The target was an aryl-sulfate sulfotransferase from Alphaproteobacteria, or possibly one domain of it.

Target sequence: MSSLVLRNVTIAGHRTSVRLEPSLWQALEEICNREETDLNDLCSEIAGRPRRGGFTSALREFIVSYYRGMAGGVTRNSAMALR

Starting nanobody, numbered sequentially along the chain: EVQLVESGGGLVQPGGSLRLSCAASGRTDSIKAMAWFRQAPGQEREFVAGITVLTGLTLYADSVRGRFTNSRDNSKNTLYLQMNSLRAEDTAVYYCAARPRRKVPDLSRKEEYDYWGQGTLVTVSS

The predicted pose of the binder on its target:
């Protein structure tokens, strides 16, 4: 069983506690590095979007959508690299 | 270097609809935010709607909220503005703008945008 990790993020100047699996925290860090942004800014953007669920669910959906977009590009890049 | 080309403007009756398009070309991977501004005769350009590329966060001017929908097709690097329930005060030249910076707080500030299109005229007249 994996444990959720609690971290504080700042959203629009307010400290917010978020619980995510360690691998999802790692994914958010990777996204921030790749997109040249920081965690508080990214979380603030996601929190500002309309949503039907909680903030943590929105984060998980964003992470999945991001990597699904990359998988399309990665698949193309992998085919090029096999040459 | 980014080039922006707007299209879809025209003459429409009050209560009507139009959809504007803004096609981006060039170094489009550098674009981090896009927006629509408009300018009526004798007035400064005013913000209409903006969107961030990474997350799709959208901000609207109060005067258009609920009537206009801003969206982006990432595969075509095209920004759309669906304008419904048009009114005479919506008559203006509509400009597409883009910038390479992420910082969200001032999506509505025209000074924060580096690239601009030539504009497309929307006329709402009975």
């Amino acid at each position: 069983m994996s444990s959720l990790v609690l971290r504080n993020v700042t959203i629009a100047g307010h400290r917010t506690s978020v619980r995510l699996e360690p691998s999802l925290w790692q994914a958010l860090e990777e996204i921030c590095n790749r997109e040249e942004t920081d965690l508080n800014d990214l979380c603030s953007e996601i929190a500002g979007r309309p949503r039907r669920g909680g903030f943590t669910s929105a984060l998980r959906e964003f992470i999945v959508s991001y990597y699904r977009g990359m998988a399309g590009g990665v698949t193309r890049n992998s085919a090029m690299a096999l040459r | 270097e980014v080039q922006l080309v707007e299209s879809g403007g025209g003459l429409v009756q009050p209560g009507g609809s139009l959809r504007l398009s803004c096609a981006a070309s060039g170094r489009t991977d550098s674009i981090k935010a896009m927006a629509w501004f408009r300018q009526a005769p004798g007035q400064e350009r005013e913000f209409v709607a903006g969107i961030t590329v990474l997350t799709g966060l959208t901000l609207y001017a109060d005067s258009v909220r609920g009537r206009f929908t801003n969206s982006r097709d990432n595969s075509k690097n095209t920004l759309y503005l669906q304008m419904n329930s048009l009114r005479a005060e919506d008559t203006a030249v509509y400009y597409c703008a883009a910038r390479p910076r992420r910082k969200v707080p001032d999506l509505s500030r025209k000074e924060e945008y580096d690239y601009w299109g030539q504009g497309t005229l929307v006329t709402v007249s009975s």

Every structure here, and every gain, loss or tie, was a computational estimate rather than a measurement.

## Trial 1

The swaps were leucine 57 to arginine in CDR2, with arginine 101 to serine and valine 104 to isoleucine in CDR3. The variant was predicted to perform far worse than the starting template and could not be placed reliably on the target. Leu57 had lain against the target's Glu45, Gly48 and Arg49, so an arginine there may have met charge repulsion from Arg49. Val104 had also touched Glu45, while Arg101 had no stable contact.

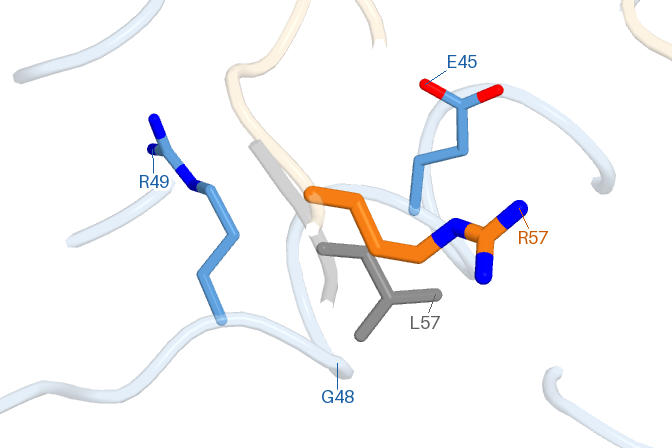
Leucine 57 to arginine beside target Glu45, Gly48 and Arg49, with the old side chain gray, the new one orange and target residues blue. These views use one predicted model apiece and draw its polar contacts as dashes; only those that persist from model to model count as bonds in the text.

## Trial 2

Threonine 55 to tryptophan (CDR2) and arginine 102 to glutamine (CDR3) made the predicted interaction far weaker, leaving no dependable pose. Thr55 had hydrogen-bonded to the target's Glu45, rested against Ile46 and Phe62, and made a backbone hydrogen bond to Arg49. Tryptophan was probably too bulky for that spot. Arg102 had bonded to target Thr37 and formed a salt bridge with Glu45, which neutral glutamine could not reproduce.

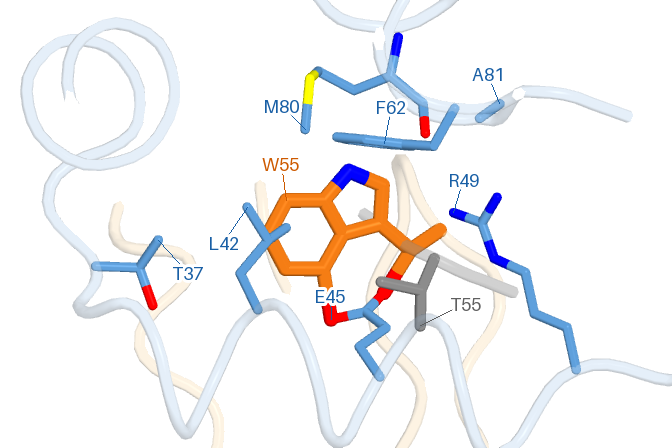
Threonine 55 to tryptophan, with target Leu42, Glu45, Arg49 and Phe62.

## Trial 3

With threonine 52 to tyrosine and leucine 57 to tyrosine, both in CDR2, the modelled hold on the target was stronger. Position 52 lost its hydrogen bond to the target's Glu45 but still leaned on it, and Tyr57 covered Glu45 and Gly48 without reaching Arg49. A flat ring may suit the helix surface at a glycine, though the contacts did not clearly explain the gain. This variant became the template.

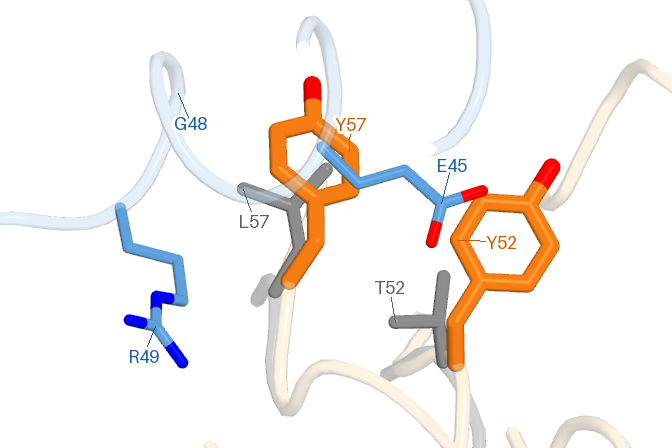
Leucine 57 to tyrosine and threonine 52 to tyrosine, with target Glu45, Gly48 and Arg49.

## Trial 4

Tyrosine 52 to serine, arginine 101 to lysine and proline 105 to glycine (CDR3) gave a predicted binder about equivalent to the template. In a shifted pose, Ser52 exchanged the ring's packing for a hydrogen bond to the target's Glu45. Gly105 grazed Glu45, where proline had made no lasting contact, and position 101 stayed unengaged. The template was kept.

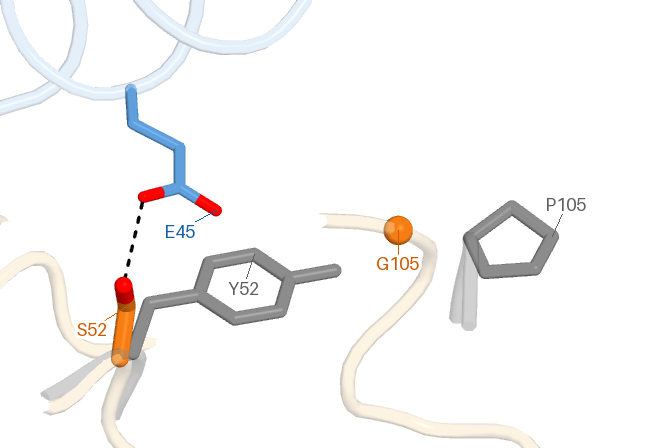
Tyrosine 52 to serine and proline 105 to glycine, with target Glu45.

## Trial 5

The variant with arginine 101 to lysine and arginine 102 to glycine was predicted to perform far worse, and its placement was uncertain. Neither arginine had a steady contact in this template, so lost contacts did not explain the drop. Glycine may have loosened CDR3 or removed useful positive charge near an acidic surface.

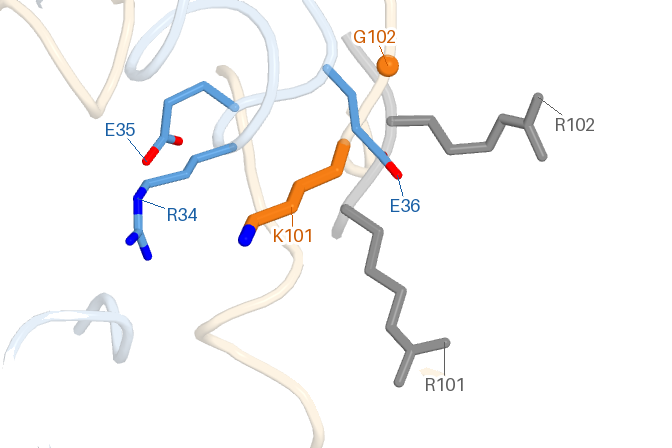
Arginine 102 to glycine and arginine 101 to lysine, with target Arg34, Glu35 and Glu36.

## Trial 6

Leucine 54 to alanine, threonine 55 to isoleucine and glycine 56 to glutamate, all in CDR2, greatly weakened the computed interaction. No credible pose emerged. Leu54 had nestled against the target's Glu35, Phe62 and Tyr66, a largely aromatic patch that alanine would struggle to fill. Isoleucine lacked the hydroxyl with which Thr55 could bond to Glu45. Gly56 had only brushed target Arg49.

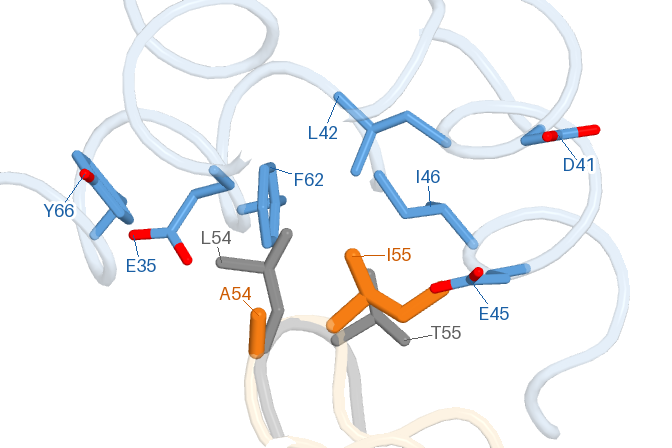
Threonine 55 to isoleucine and leucine 54 to alanine, overlaid on the earlier pose, with target Glu35, Glu45, Phe62 and Tyr66.

## Trial 7

With leucine 54 to lysine, threonine 55 to proline and glycine 56 to alanine, the predicted hold was far weaker and the pose unresolved. Lysine would bring a charge to the target's Phe62 and Tyr66, while proline would remove a hydroxyl and constrain the backbone near its bond to Arg49. Any of the swaps could have contributed.

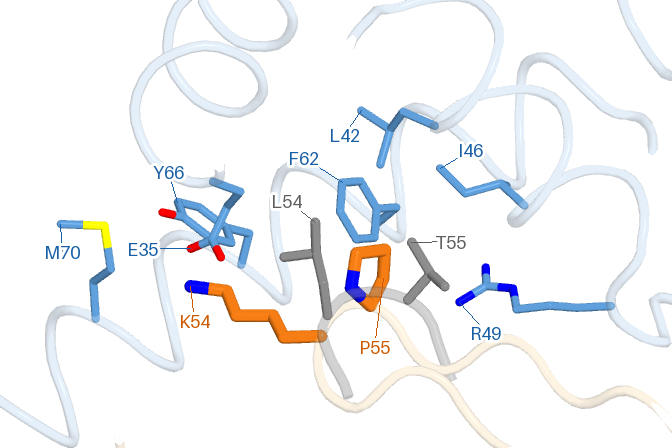
Threonine 55 to proline and leucine 54 to lysine, overlaid on the earlier pose, with target Glu35, Arg49, Phe62 and Tyr66.

## Trial 8

Tyrosine 52 to serine, valine 104 to serine and proline 105 to glycine made a better predicted binder, which became the template. The pose moved, and Ser52 hydrogen-bonded to the target's Glu45 where tyrosine had only packed. Ser104 and Gly105 lightly touched target Asp41, whereas their predecessors had been unengaged. Trial 4 had shared the swaps at 52 and 105 and only tied, suggesting that Ser104, or keeping Arg101, mattered in this combination.

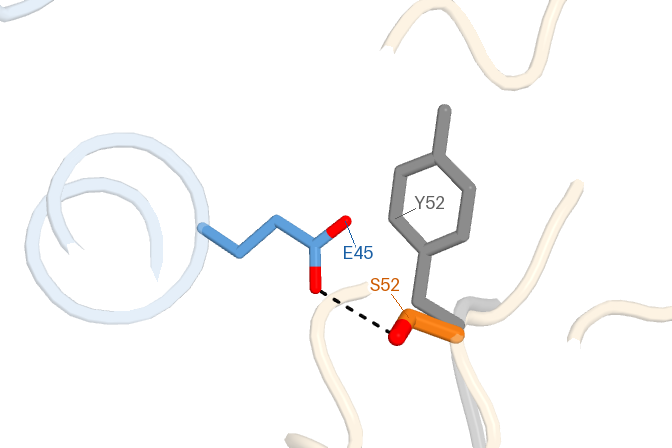
Tyrosine 52 to serine, with target Glu45.

## Trial 9

The leucine 54 to isoleucine and arginine 102 to histidine variant performed far worse in the prediction. In an altered pose, Ile54 kept the target's Glu35 but lost Phe62 and Tyr66, hinting that shape mattered as well as hydrophobicity. Arg102 had again been bonded to target Thr37 and Glu45 in this template, while the shorter, mostly neutral histidine only skimmed Glu36.

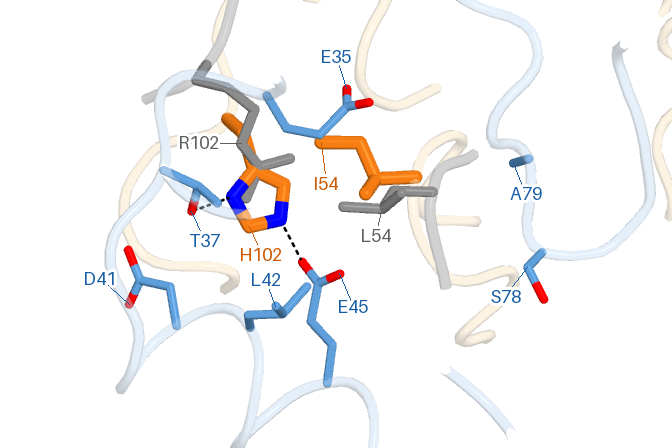
Leucine 54 to isoleucine and arginine 102 to histidine, with target Glu35, Thr37, Leu42 and Glu45.

## Trial 10

Threonine 28 to valine (CDR1), with valine 53 to isoleucine and leucine 54 to glutamine (CDR2), made the modelled interaction much weaker, with no trustworthy pose. Of these residues, only Leu54 had been in steady contact. A polar amide against the target's Phe62 and Tyr66 was therefore the likeliest cause.

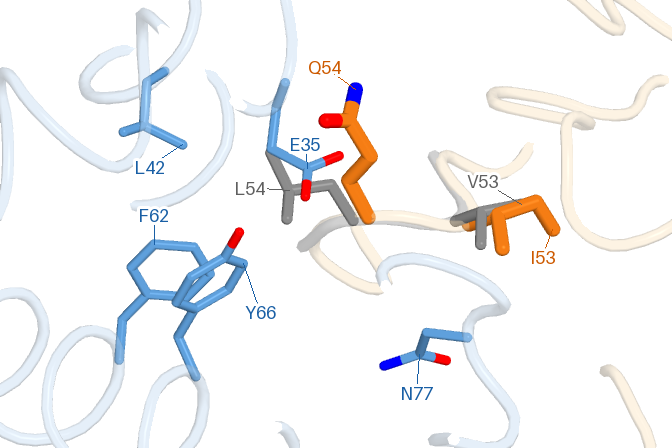
Leucine 54 to glutamine and valine 53 to isoleucine, overlaid on the earlier pose, with target Glu35, Phe62 and Tyr66.

## Trial 11

With serine 52 to threonine and serine 104 to glycine, the expected hold was weaker. Thr52 kept the hydrogen bond to the target's Glu45 and added packing, but Gly104 lost the light touch on Asp41 and the pose shifted. This fitted a useful role for Ser104, although threonine's extra methyl group could also have displaced the binder.

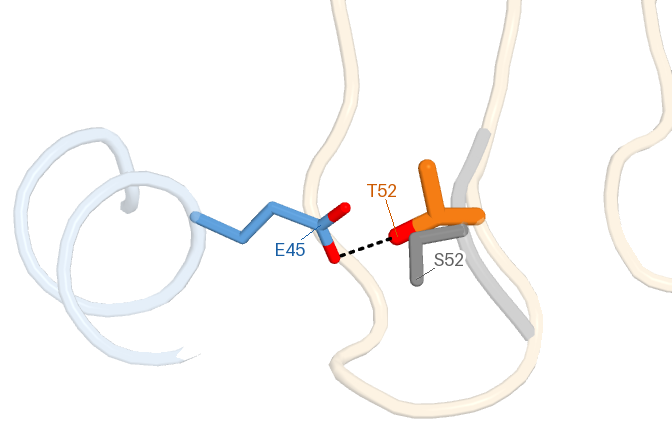
Serine 52 to threonine, with target Glu45.

## Trial 12

Serine 52 to glycine and tyrosine 57 to histidine produced a much poorer predicted binder that could not be positioned with confidence. Glycine removed the hydroxyl that had bonded to the target's Glu45. Histidine offered a smaller, more polar ring where Tyr57 had by now spanned Glu45, Gly48 and Arg49.

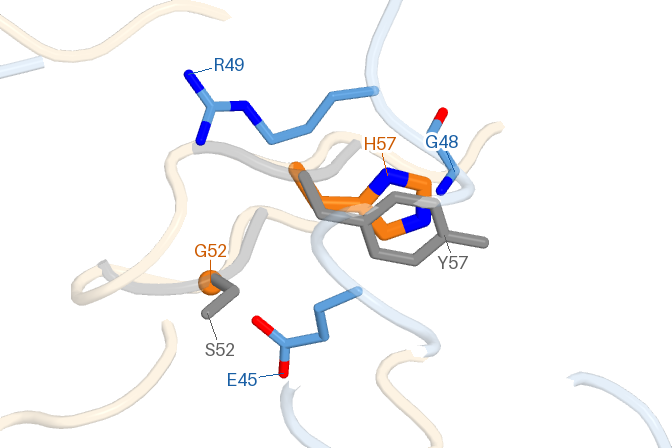
Tyrosine 57 to histidine and serine 52 to glycine, with target Glu45, Gly48 and Arg49.

## Trial 13

The serine 52 to glutamate and glycine 105 to leucine variant was computed to perform far worse, without a reliable pose. Glutamate replaced a hydrogen-bond donor to the target's Glu45 with a like charge, probably repelling it. Leucine added nonpolar bulk where Gly105 had just reached target Asp41.

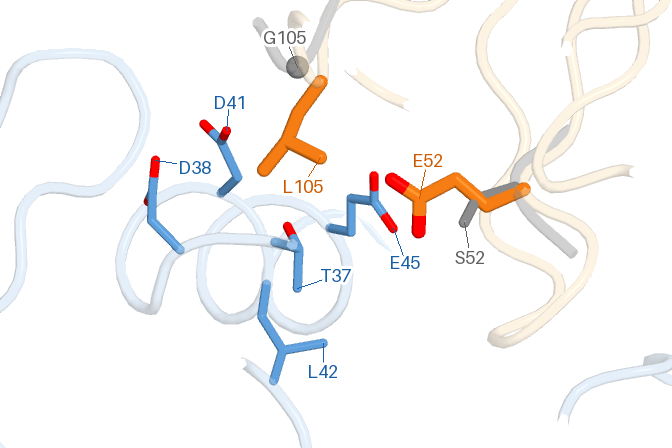
Serine 52 to glutamate and glycine 105 to leucine, overlaid on the earlier pose, with target Asp41 and Glu45.

## Trial 14

Threonine 55 to histidine and lysine 103 to aspartate (CDR3) sharply weakened the predicted interaction and left the binding mode unclear. Histidine may not have fitted Thr55's place among the target's Glu45, Arg49 and Phe62. Lys103 had no stable contact, but reversing its charge could have been costly near so many acidic target residues.

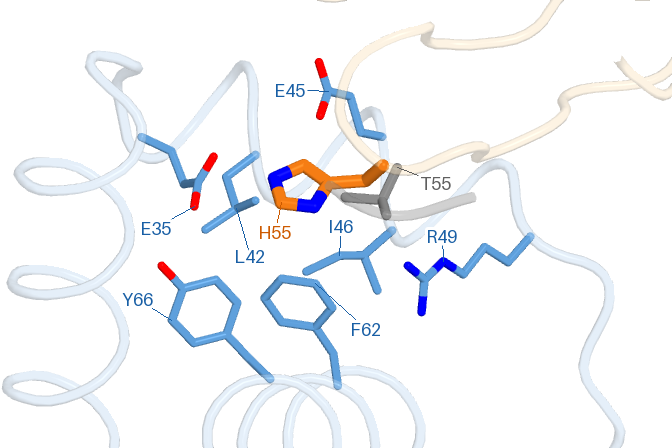
Threonine 55 to histidine, with target Glu45, Ile46, Arg49 and Phe62.

## Trial 15

With serine 52 to arginine and threonine 55 to serine, the modelled hold was far weaker, and no convincing pose was found. Arginine complemented the target's Glu45 in charge but may have been too long to replace Ser52's close hydrogen bond. Ser55 kept a hydroxyl but lacked the methyl group that probably helped threonine pack on Phe62.

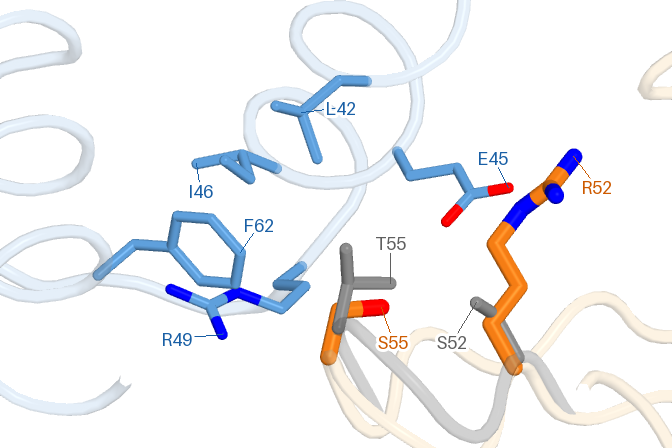
Threonine 55 to serine and serine 52 to arginine, overlaid on the earlier pose, with target Glu45, Arg49 and Phe62.

## Trial 16

Tyrosine 57 to phenylalanine and serine 104 to asparagine made a far poorer predicted binder with no settled placement. Tyr57 had packed along the target's Glu45, Gly48 and Arg49 without a hydrogen bond, and Ser104 had only grazed Asp41. Those contacts did not account for so large a loss from such modest swaps.

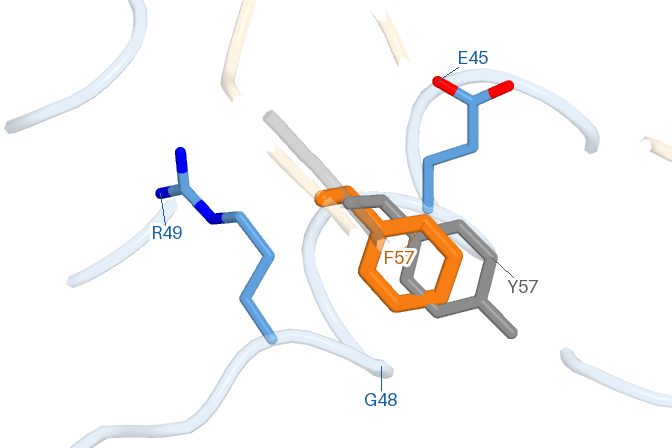
Tyrosine 57 to phenylalanine, overlaid on the earlier pose, with target Glu45, Gly48 and Arg49.

## Trial 17

The variant with lysine 32 to arginine (CDR1) and arginine 101 to lysine was predicted to perform better and became the template. Lys32 had formed a salt bridge with the target's Glu35. In the new pose, Arg32 instead paired with Glu45 and hydrogen-bonded to Thr37, while the previously idle position 101 took over Glu35 and packed against Glu36.

The binder's Arg102 gave up its Glu45 salt bridge and its packing on Thr37. Meanwhile Leu54 gained target Leu42, Thr55 regained Ile46, and Ser104 hydrogen-bonded to Asp41. Lys101 had brought no gain in the combinations of trials 4 and 5, so the new swaps may have worked as a pair.

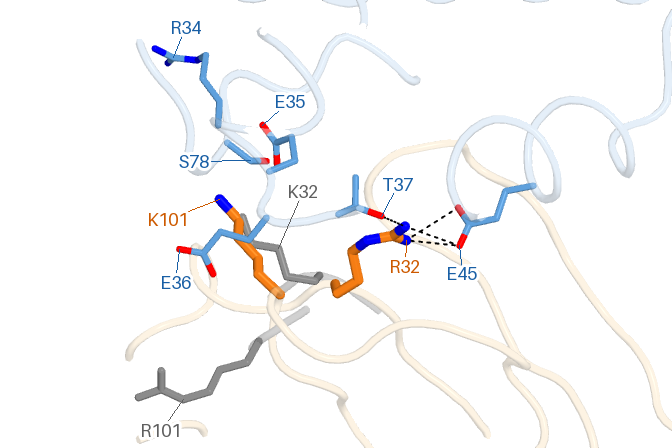
Arginine 101 to lysine and lysine 32 to arginine, with target Glu35, Glu36, Thr37 and Glu45.

## Trial 18

Threonine 55 to leucine and glycine 105 to arginine made the computed interaction far weaker, with no secure pose. Leucine could not supply Thr55's side-chain hydrogen bond to the target's Glu45 and may have crowded Ile46 and Phe62. Arginine suited nearby Asp41 in charge, but position 105 may have needed glycine's small size or flexibility.

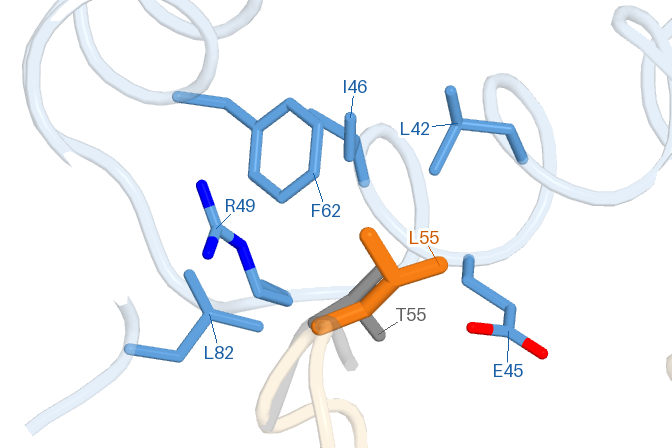
Threonine 55 to leucine, overlaid on the earlier pose, with target Glu45, Ile46, Arg49 and Phe62.

## Trial 19

With aspartate 29 to tyrosine and arginine 32 to histidine, both in CDR1, the predicted hold was far weaker and the pose indeterminate. Asp29 had made no lasting contact. Histidine probably lacked the reach and charge to maintain Arg32's bonds to the target's Thr37 and Glu45.

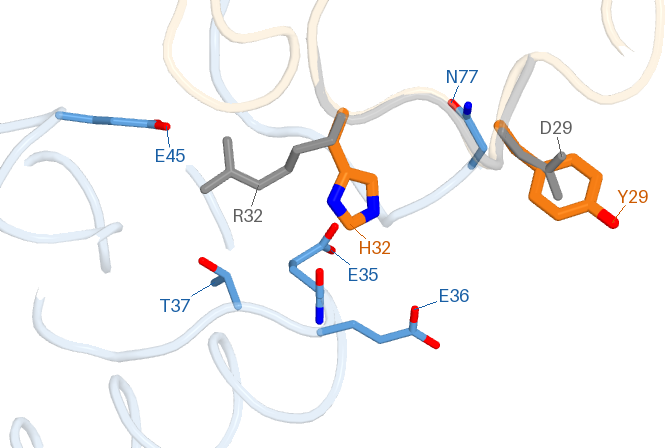
Arginine 32 to histidine and aspartate 29 to tyrosine, overlaid on the earlier pose, with target Glu35, Thr37 and Glu45.

## What the predictions favored

The best design came from trial 17 and carried Arg32, Ser52, Tyr57, Lys101, Ser104 and Gly105 as its changes from the start. It was predicted to bind far better than the starting nanobody, with moderate confidence in the interface.

Final sequence: EVQLVESGGGLVQPGGSLRLSCAASGRTDSIRAMAWFRQAPGQEREFVAGISVLTGYTLYADSVRGRFTNSRDNSKNTLYLQMNSLRAEDTAVYYCAARPKRKSGDLSRKEEYDYWGQGTLVTVSS

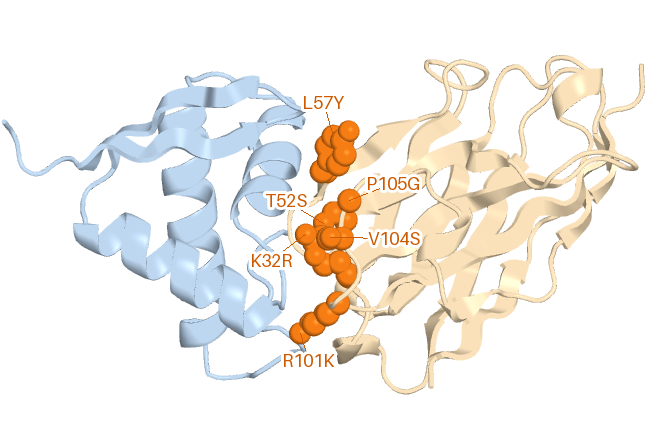
The final complex, with the target pale blue, the binder pale orange and side chains that differ from the start as orange spheres.

The predictions favored surrounding the target's helical Glu45 with complementary groups: small hydroxyl side chains at binder positions 52 and 55, a long positive arginine at 32, and a tyrosine at 57 extending over Gly48 and Arg49. Leucine at 54 suited the patch formed by target Leu42, Phe62 and Tyr66, with Thr55 packing alongside on Ile46 and Phe62. In CDR3, the preferred arrangement was a lysine at 101 for Glu35, a serine at 104 for Asp41 and a glycine at 105.

Every variant that replaced Leu54, Thr55 or Arg102 was predicted to bind far worse, even when Arg102 had no steady contact. The predictions also argued against new acidic residues facing this acidic surface, charged side chains at 52 and bulky replacements for Gly105. Because every trial combined swaps, these preferences were inferences rather than isolated effects.